The target was an iron-sulfur cluster assembly protein from Cytophagia, or possibly one domain of it. Its binding site spanned several strands, with adjoining loops and helices, and the binder was an antibody Fv.

Target sequence: MENPIQITDKAKLEIVTTLEANKIPDTYGLRVGLRGGGCSGTFLLGFDTASDADQVYKIDGIKVIIDKRHLMYVLGVLVDYEEGMNGSGYTVSSLEKK

Starting design: VH: EVQLLESGGGLVRPGGSLRLSCAASEFTIGFNTMVWVRQAPGKGLEWVSAIAVAGNQAYYADSVKSRFTISRDNSKNTLYLQMNSLRAEDTAVYYCARLSLKRGLAFDLWGRGTLVTVSS VL: QSVLTQPPSVSAAPGQKVAVSCSGSSSNIGADAVSWYQQLPGTAPKLLIYDNNKRPSGIPDRFSGSKSGTSATLGITGLQTGDEADYYCGTEDSSTDETVFGGGTRLTVL

Computed backbone of the complex, before any changes:
């Protein structure tokens, strides 16, 4: 199966750097989740460990964790990292046009 | 142990300001959506604010919007709540909590709380 | 005036069972997972039930949760005096993009 999401090079670097700097166990991965119901849900990010309710992917060496109930809704998501004067942080957006 | 510890509460006059801090131990605060929940004396729980992992996504209850600002400093592993233009109805114990995506958006870790009293 | 409605109190004898109800709407309980929190006197809330019916590690199986339509229920069996606490339901509300709580239910073990 192809990867359900994409992660930019900036986001990959930030993820790897953060996990290494904090000595986080390799059981942790990037969770891409959804808040709210249906097509109007909001994408959320977190870092935690997988359970039986999750599908796990390895995307360019990054463990990615997605709740099986959310898989169809997170297809085509892009995870990026932006730096700015008032805040640096991950961004989550859809790659699909509409 | 994994824990959250709030500080910065106290007595303040109406119109005043306070900044609450919430220090995290043995987990990385930037890995999770973090929230503030308050509880007025003898009352129930009221959600106040949340800050998502993407640091440009902050959310506020209508009762505090424009007066409170949530933020975090990942280098200090600390969450903040800047409270301005305080009112008597803001008197409460303020808890920080961790929102868990894995656990259905439940708050799976809570601090001990810090008391804010707004009184003349 | 909490968004989710709970009875203000419930009581039962030690060893008995009790249910705490939580009533909401299609934009909250009807759409999103329900959690339950226990607040012992003078302490912070603690997660008791998540994802409608799941228990975190360390929560005994005499605590249970269920959801039907726009209502949720916390069940407690084998009541102990240490279970005297306030119990809150919580969920996301898709109409406001906020977490909402019930008003709390005080459990007394007589």
């Amino acid at each position: 199966m192809e990867n359900p999401i994409q992660i930019t090079d900036k986001a990959k670097l930030e993820i790897v750097t953060t996990l290494e700097a904090n000595k986080i166990p390799d059981t942790y991965g990037l969770r891409v989740g959804l808040r709210g119901g249906g097509c109007s849900g909001t994408f959320l990010l977190g870092f935690d460990t997988a359970s039986d309710a999750d599908q796990v992917y390895k995307i360019d060496g990054i463990k990615v964790i997605i709740d099986k109930r959310h898989l169809m809704y997170v297809l085509g998501v892009l995870v990026d990292y932006e730096e700015g004067m008032n805040g640096s942080g991950y961004t989550v957006s859809s790659l699909e046009k509409k | 142990e994994v824990q959250l510890l709030e500080s910065g509460g106290g007595l303040v006059r109406p119109g005043g300001s306070l900044r609450l801090s919430c220090a995290a131990s043995e987990f990385t605060i930037g890995f999770n959506t973090m929230v503030w929940v308050r509880q007025a004396p003898g009352k129930g729980l009221e959600w106040v604010s949340a800050i998502a992992v993407a640091g440009n996504q902050a959310y506020y209850a209508d009762s505090v919007k424009s007066r409170f600002t949530i933020s975090r400093d990942n280098s200090k592993n600390t969450l903040y709540l800047q409270m301005n233009s305080l009112r008597a109805e803001d008197t409460a114990v303020y808890y920080c909590a961790r929102l868990s995506l894995k656990r259905g958006l439940a708050f799976d870790l809570w601090g001990r709380g810090t008391l804010v009293t707004v009184s003349s | 005036q909490s968004v989710l409605t709970q009875p203000p109190s419930v009581s039962a004898a030690p060893g008995q069972k009790v249910a705490v109800s939580c009533s909401g709407s299609s934009s909250n309980i009807g759409a999103d997972a329900v959690s339950w929190y226990q607040q012992l006197p003078g302490t912070a809330p603690k997660l008791l039930i998540y994802d409608n019916n799941k228990r975190p590690s360390g929560i005994p199986d005499r605590f249970s949760g269920s959801k039907s339509g726009t209502s949720a229920t916390l069940g407690i069996t084998g009541l102990q005096t240490g279970d005297e606490a306030d119990y809150y339901c919580g969920t996301e509300d898709s109409s406001t993009d906020e977490t909402v709580f019930g008003g709390g239910t005080r459990l007394t073990v007589l």

Heavy- and light-chain residues carry the prefixes H: and L:, and target residues carry none. Numbering is sequential along each chain. Initially, H:Phe31 lay against Thr18, Leu19, Ile24 and Phe47, CDR-H3 reached the strands around Arg31 and Leu44, and light-chain carboxylates paired with Arg35 and Arg69.

All structures and binding outcomes were computed, not measured. Each variant was built from and compared with the baseline, the best design up to that point.

## Position H:101

The first substitution, H:leucine 101 to alanine, shortened a CDR-H3 side chain that rested on Arg31, Leu44 and Leu45. The variant was predicted to bind far worse. No reliable binding arrangement emerged, suggesting that a methyl group could not cover this largely nonpolar strand surface.

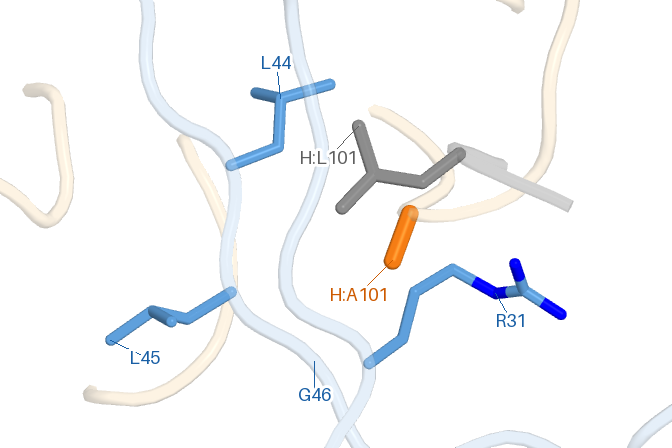
H:leucine 101 to alanine near Arg31, Leu44 and Leu45, with the old side chain gray, the new one orange and target residues blue. Each close-up shows one of several predicted models, with close polar atoms joined by dashes; the discussion ignores those that don't recur across predictions.

## Position H:28

In CDR-H1, H:threonine 28 to leucine replaced a residue that only grazed Asn22 and Ile24. The modelled interface improved greatly, and this became the baseline. Leucine packed against both residues, probably because its longer hydrocarbon side chain could reach them. H:Phe31 also gained contact with Tyr28, while H:Lys102 lost its packing with Asp48.

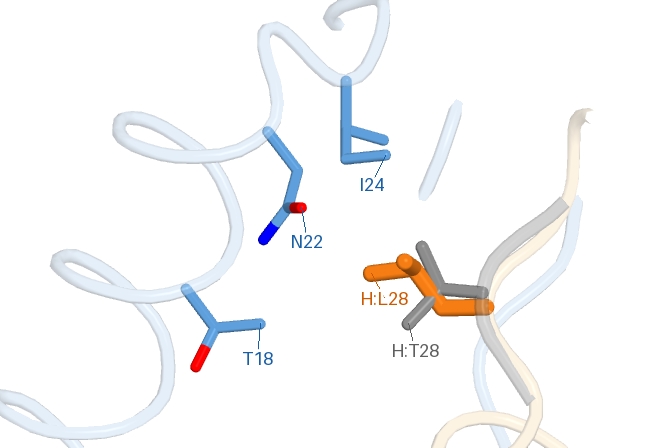
H:threonine 28 to leucine beside Thr18, Asn22 and Ile24.

## Position H:102

H:lysine 102 to arginine altered a residue that leaned on Arg31 and hydrogen-bonded to Thr49, including its backbone. This was computed to be strongly unfavorable. The complex could not be modelled with confidence. Since the charge was conserved, the broad guanidinium group may have fitted poorly where lysine's compact tip had sat.

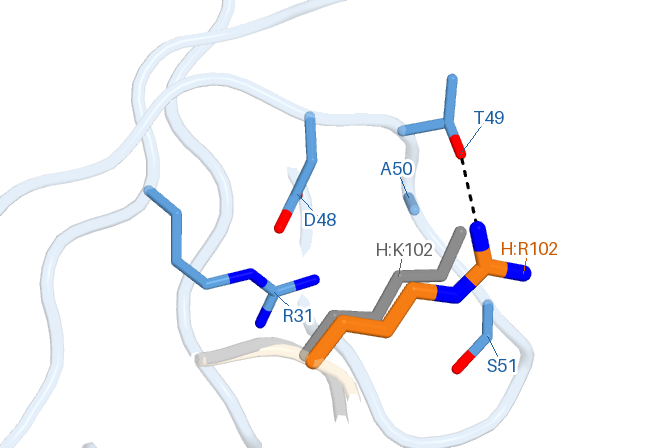
H:lysine 102 to arginine near Arg31, Asp48 and Thr49.

## Position L:51

L:aspartate 51 to glutamine neutralized a CDR-L2 residue that had initially formed a salt bridge with Arg69 but only brushed it in the baseline. The substitution was expected to reduce affinity sharply. Glutamine remained in marginal contact, and H:Phe31 lost Tyr28. These contacts hardly explained so large an effect, although lost electrostatic attraction was plausible.

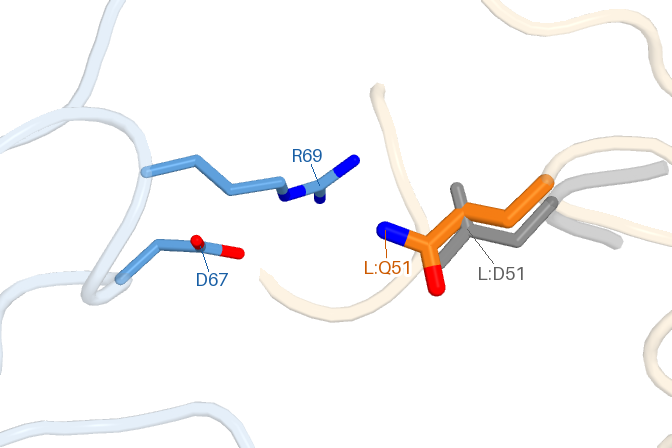
L:aspartate 51 to glutamine near Asp67 and Arg69.

## Positions H:32, L:32 and L:92

This variant combined H:asparagine 32 to aspartate, L:aspartate 32 to serine and L:glutamate 92 to aspartate. The original residues respectively skimmed Phe47, skimmed Gly36 and Gly37, and formed a salt bridge with Arg35. The modelled interface deteriorated. H:Asp32 still skimmed Phe47, and L:Asp92 kept the salt bridge and packed against Arg35. However, L:Ser32 had no steady contact and H:Ala54 lost Leu45. No single cause could be identified.

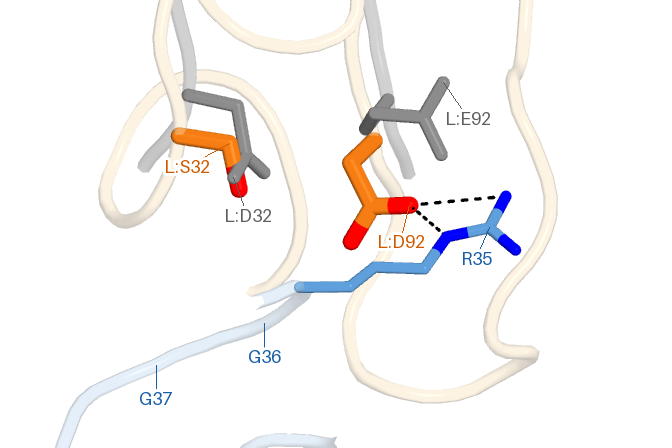
L:glutamate 92 to aspartate and L:aspartate 32 to serine near Arg35, Gly36 and Gly37.

## Positions H:52, L:32 and L:97

H:alanine 52 to glutamate accompanied L:aspartate 32 to asparagine and L:aspartate 97 to asparagine. The alanine had no stable contact, L:Asp32 lightly touched Gly36 and Gly37, and the L:Asp97 backbone hydrogen-bonded to Arg35. The combination was predicted to bind better, and all three substitutions entered the baseline. H:Glu52 formed a salt bridge with Arg35, L:Asn97 packed against that arginine, and L:Asn32 made no steady contact. Better placement of negative charge may have helped, but no substitution was isolated.

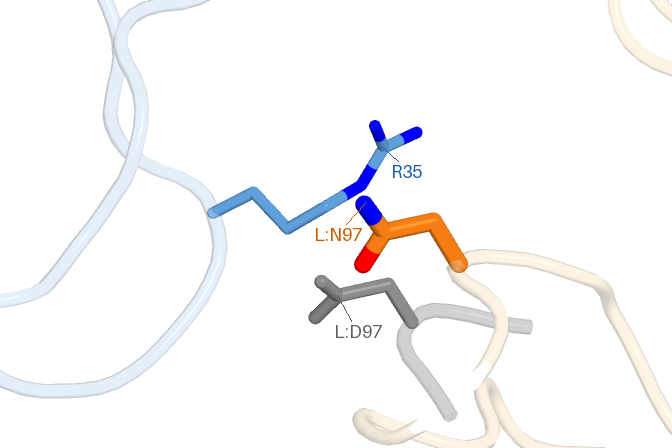
L:aspartate 97 to asparagine beside Arg35.

## Position H:102

H:lysine 102 to tryptophan exchanged the residue hydrogen-bonded to Thr49 for an aromatic one. The result was computed to be highly unfavorable. Placement on the target became uncertain, perhaps because a rigid indole could not reproduce the geometry of lysine's flexible amine.

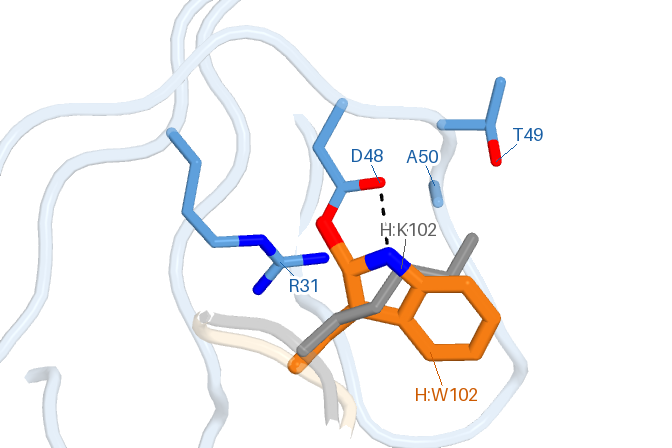
H:lysine 102 to tryptophan near Arg31, Asp48 and Thr49.

## Position H:57

H:glutamine 57 to glutamate added charge at a CDR-H2 position with no persistent target contact. Predicted binding was essentially unchanged, and the baseline was kept. Glutamate likewise found no partner, which probably explained the indifference.

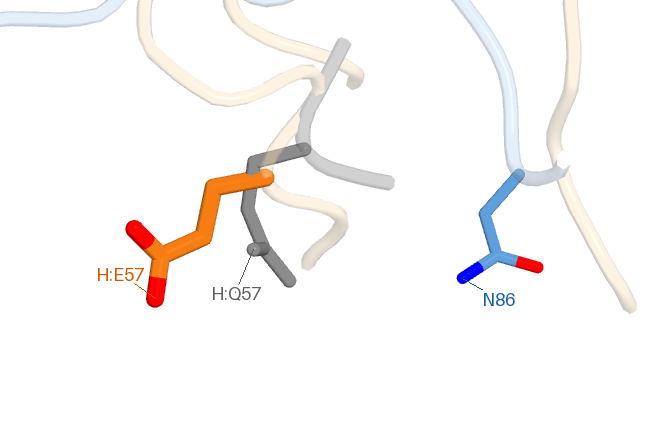
H:glutamine 57 to glutamate, shown with Asn86.

## Positions H:53, H:55 and H:101

H:valine 53 to isoleucine, H:glycine 55 to serine and H:leucine 101 to phenylalanine were introduced together. The valine contacted Leu45, the glycine shared a backbone hydrogen bond with Tyr90, and the leucine covered Arg31, Leu44 and Leu45. Affinity was expected to fall steeply. No dependable complex was obtained. Every substitution added bulk, so crowding against the strands was a possible cause.

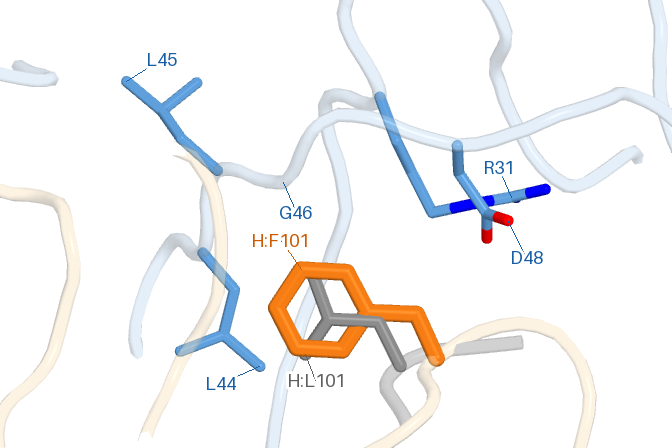
H:leucine 101 to phenylalanine near Arg31, Leu44 and Leu45.

## Positions H:28, H:54 and H:102

Here H:leucine 28 to proline joined H:alanine 54 to isoleucine and H:lysine 102 to arginine. The outgoing residues engaged Asn22 and Ile24, Leu45, and Thr49, respectively. The modelled interface deteriorated markedly. Proline touched Ile24 and Phe47, isoleucine spread across Phe43, Leu44, Leu45 and Val92, and H:Phe31 gained Ile15. Arginine still bonded to Thr49, but no longer to its backbone. Given its earlier result alone, arginine may have outweighed the added packing, although the other substitutions could also have contributed.

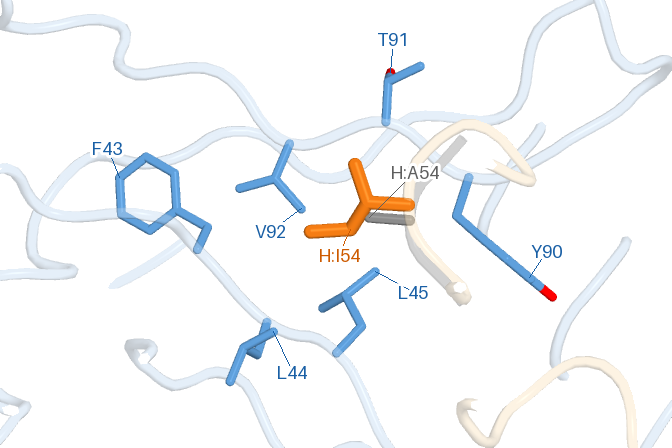
H:alanine 54 to isoleucine near Phe43, Leu44, Leu45 and Val92.

## Position L:97

L:asparagine 97 to valine made a CDR-L3 residue lying against Arg35 nonpolar. The substitution was computed to be roughly neutral and was not retained. Valine packed against the same arginine, suggesting that either modestly sized side chain sufficed in this background.

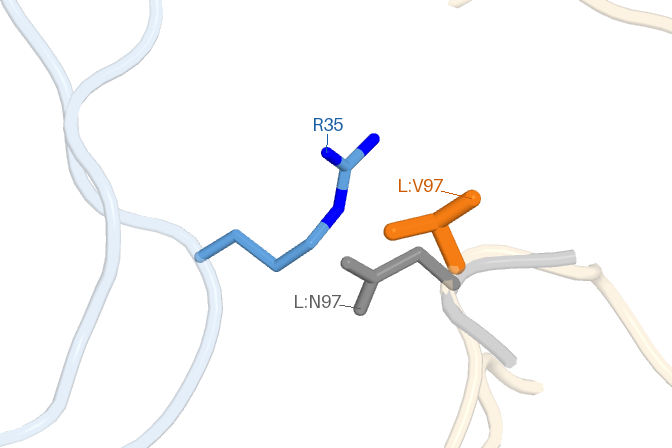
L:asparagine 97 to valine beside Arg35.

## Position H:102

With H:lysine 102 to threonine, the hydrogen-bonding partner of Thr49 became short and uncharged. This variant was predicted to bind much worse. Its docking was unresolved, and the hydroxyl probably fell short of the loop. Together with arginine and tryptophan, this pointed to a need for lysine's particular reach and tip.

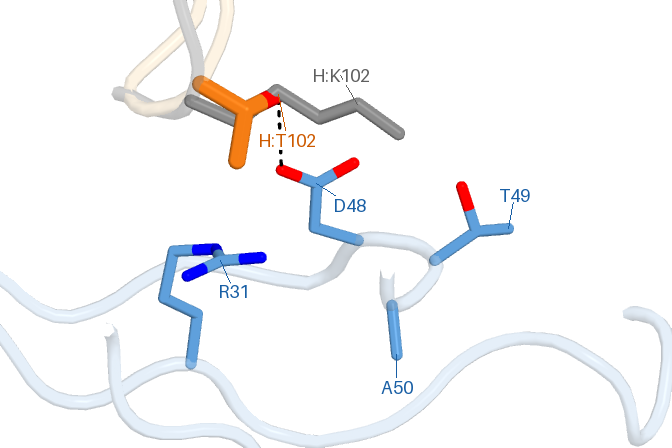
H:lysine 102 to threonine near Arg31, Asp48 and Thr49.

## Positions H:53, H:105 and L:97

H:valine 53 to asparagine, H:leucine 105 to isoleucine and L:asparagine 97 to phenylalanine were combined. Beforehand, the valine rested on Leu45, the leucine grazed Arg35 and Leu44, and the asparagine lay against Arg35. The set was expected to reduce affinity greatly. No trustworthy model of the complex resulted. An amide against Leu45 or an aromatic ring crowding Arg35 could have been responsible, but the effects were inseparable.

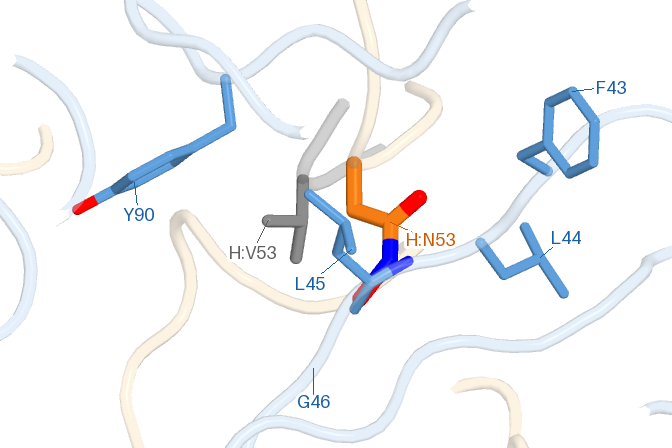
H:valine 53 to asparagine near Leu44, Leu45 and Tyr90.

## Position H:107

H:phenylalanine 107 to leucine changed a CDR-H3 residue with no steady target contact. The modelled interface improved, making this the baseline. Leucine also stayed clear of the target, but H:Leu105 now packed against Leu44, L:Asn32 hydrogen-bonded to the Gly36 backbone, and L:Asn97 hydrogen-bonded to Arg35. The smaller side chain presumably acted indirectly, letting nearby loops settle differently.

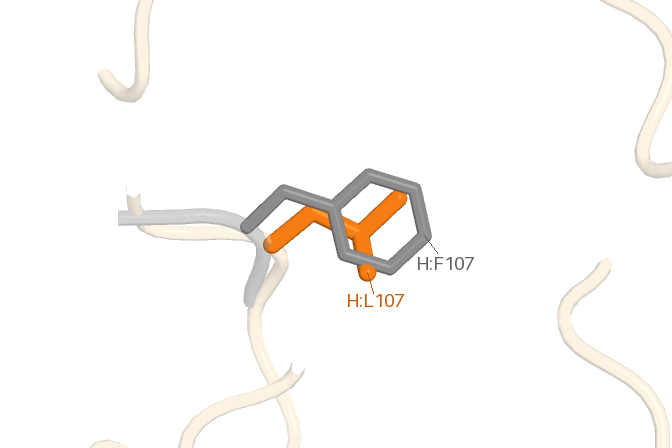
H:phenylalanine 107 to leucine, with no target residue close enough to be drawn.

## Positions H:59, H:101 and L:32

H:tyrosine 59 to leucine, H:leucine 101 to phenylalanine and L:asparagine 32 to threonine were applied together. The tyrosine brushed Arg35, the leucine covered Arg31, Leu44 and Leu45, and the asparagine bonded to the Gly36 backbone. The variant was computed to be strongly unfavorable. H:Phe101 retained only Leu44, and neither H:Leu59 nor L:Thr32 made steady contact. L:Asn97 gained a hydrogen bond to Thr42, but H:Phe31 lost Ile24 and Tyr28, and H:Glu52 lost its packing with Leu44. The larger ring may have shifted the binder, although it was never tested alone.

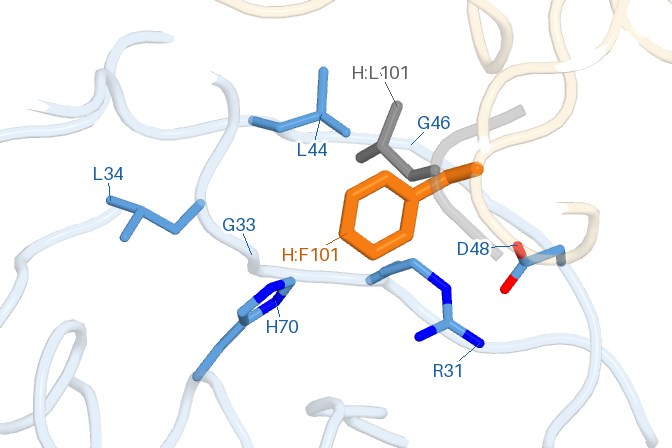
H:leucine 101 to phenylalanine near Arg31, Gly33 and Leu44.

## What the predictions favored

The best design carried H:Leu28, H:Glu52, H:Leu107, L:Asn32 and L:Asn97. It was predicted to bind far better than the starting design, with a confidently modelled interface.

Final design: VH: EVQLLESGGGLVRPGGSLRLSCAASEFLIGFNTMVWVRQAPGKGLEWVSAIEVAGNQAYYADSVKSRFTISRDNSKNTLYLQMNSLRAEDTAVYYCARLSLKRGLALDLWGRGTLVTVSS VL: QSVLTQPPSVSAAPGQKVAVSCSGSSSNIGANAVSWYQQLPGTAPKLLIYDNNKRPSGIPDRFSGSKSGTSATLGITGLQTGDEADYYCGTEDSSTNETVFGGGTRLTVL

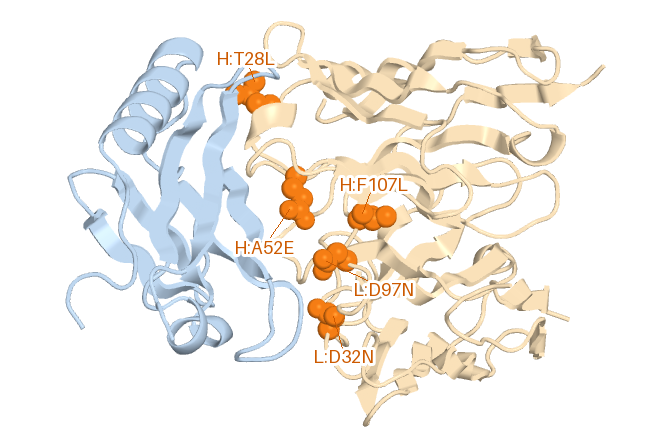
The final complex, with the target pale blue, the binder pale orange and side chains that differ from the start as orange spheres.

The predictions favored hydrophobic coverage of two patches. H:Leu28 and H:Phe31 occupied the region around Leu19, Ile24 and Phe47, while H:Val53, H:Ala54, H:Leu101 and H:Leu105 covered Leu44 and Leu45. Backbone hydrogen bonds joined H:Phe31 to Phe47 and H:Gly55 to Tyr90. Behind the interface, leucine was preferred to phenylalanine at H:107.

The favored polar arrangement placed lysine at H:102 for Thr49, carboxylates at H:52 and L:92 for Arg35, and aspartate at L:51 for Arg69. L:Asn97 also bonded to Arg35, and L:Asn32 and L:Ser94 to the Gly36 backbone. The predictions argued against replacing H:Lys102, shortening H:Leu101 or neutralizing L:Asp51. Extra bulk against the strands was also suspect, although that evidence came only from combined substitutions.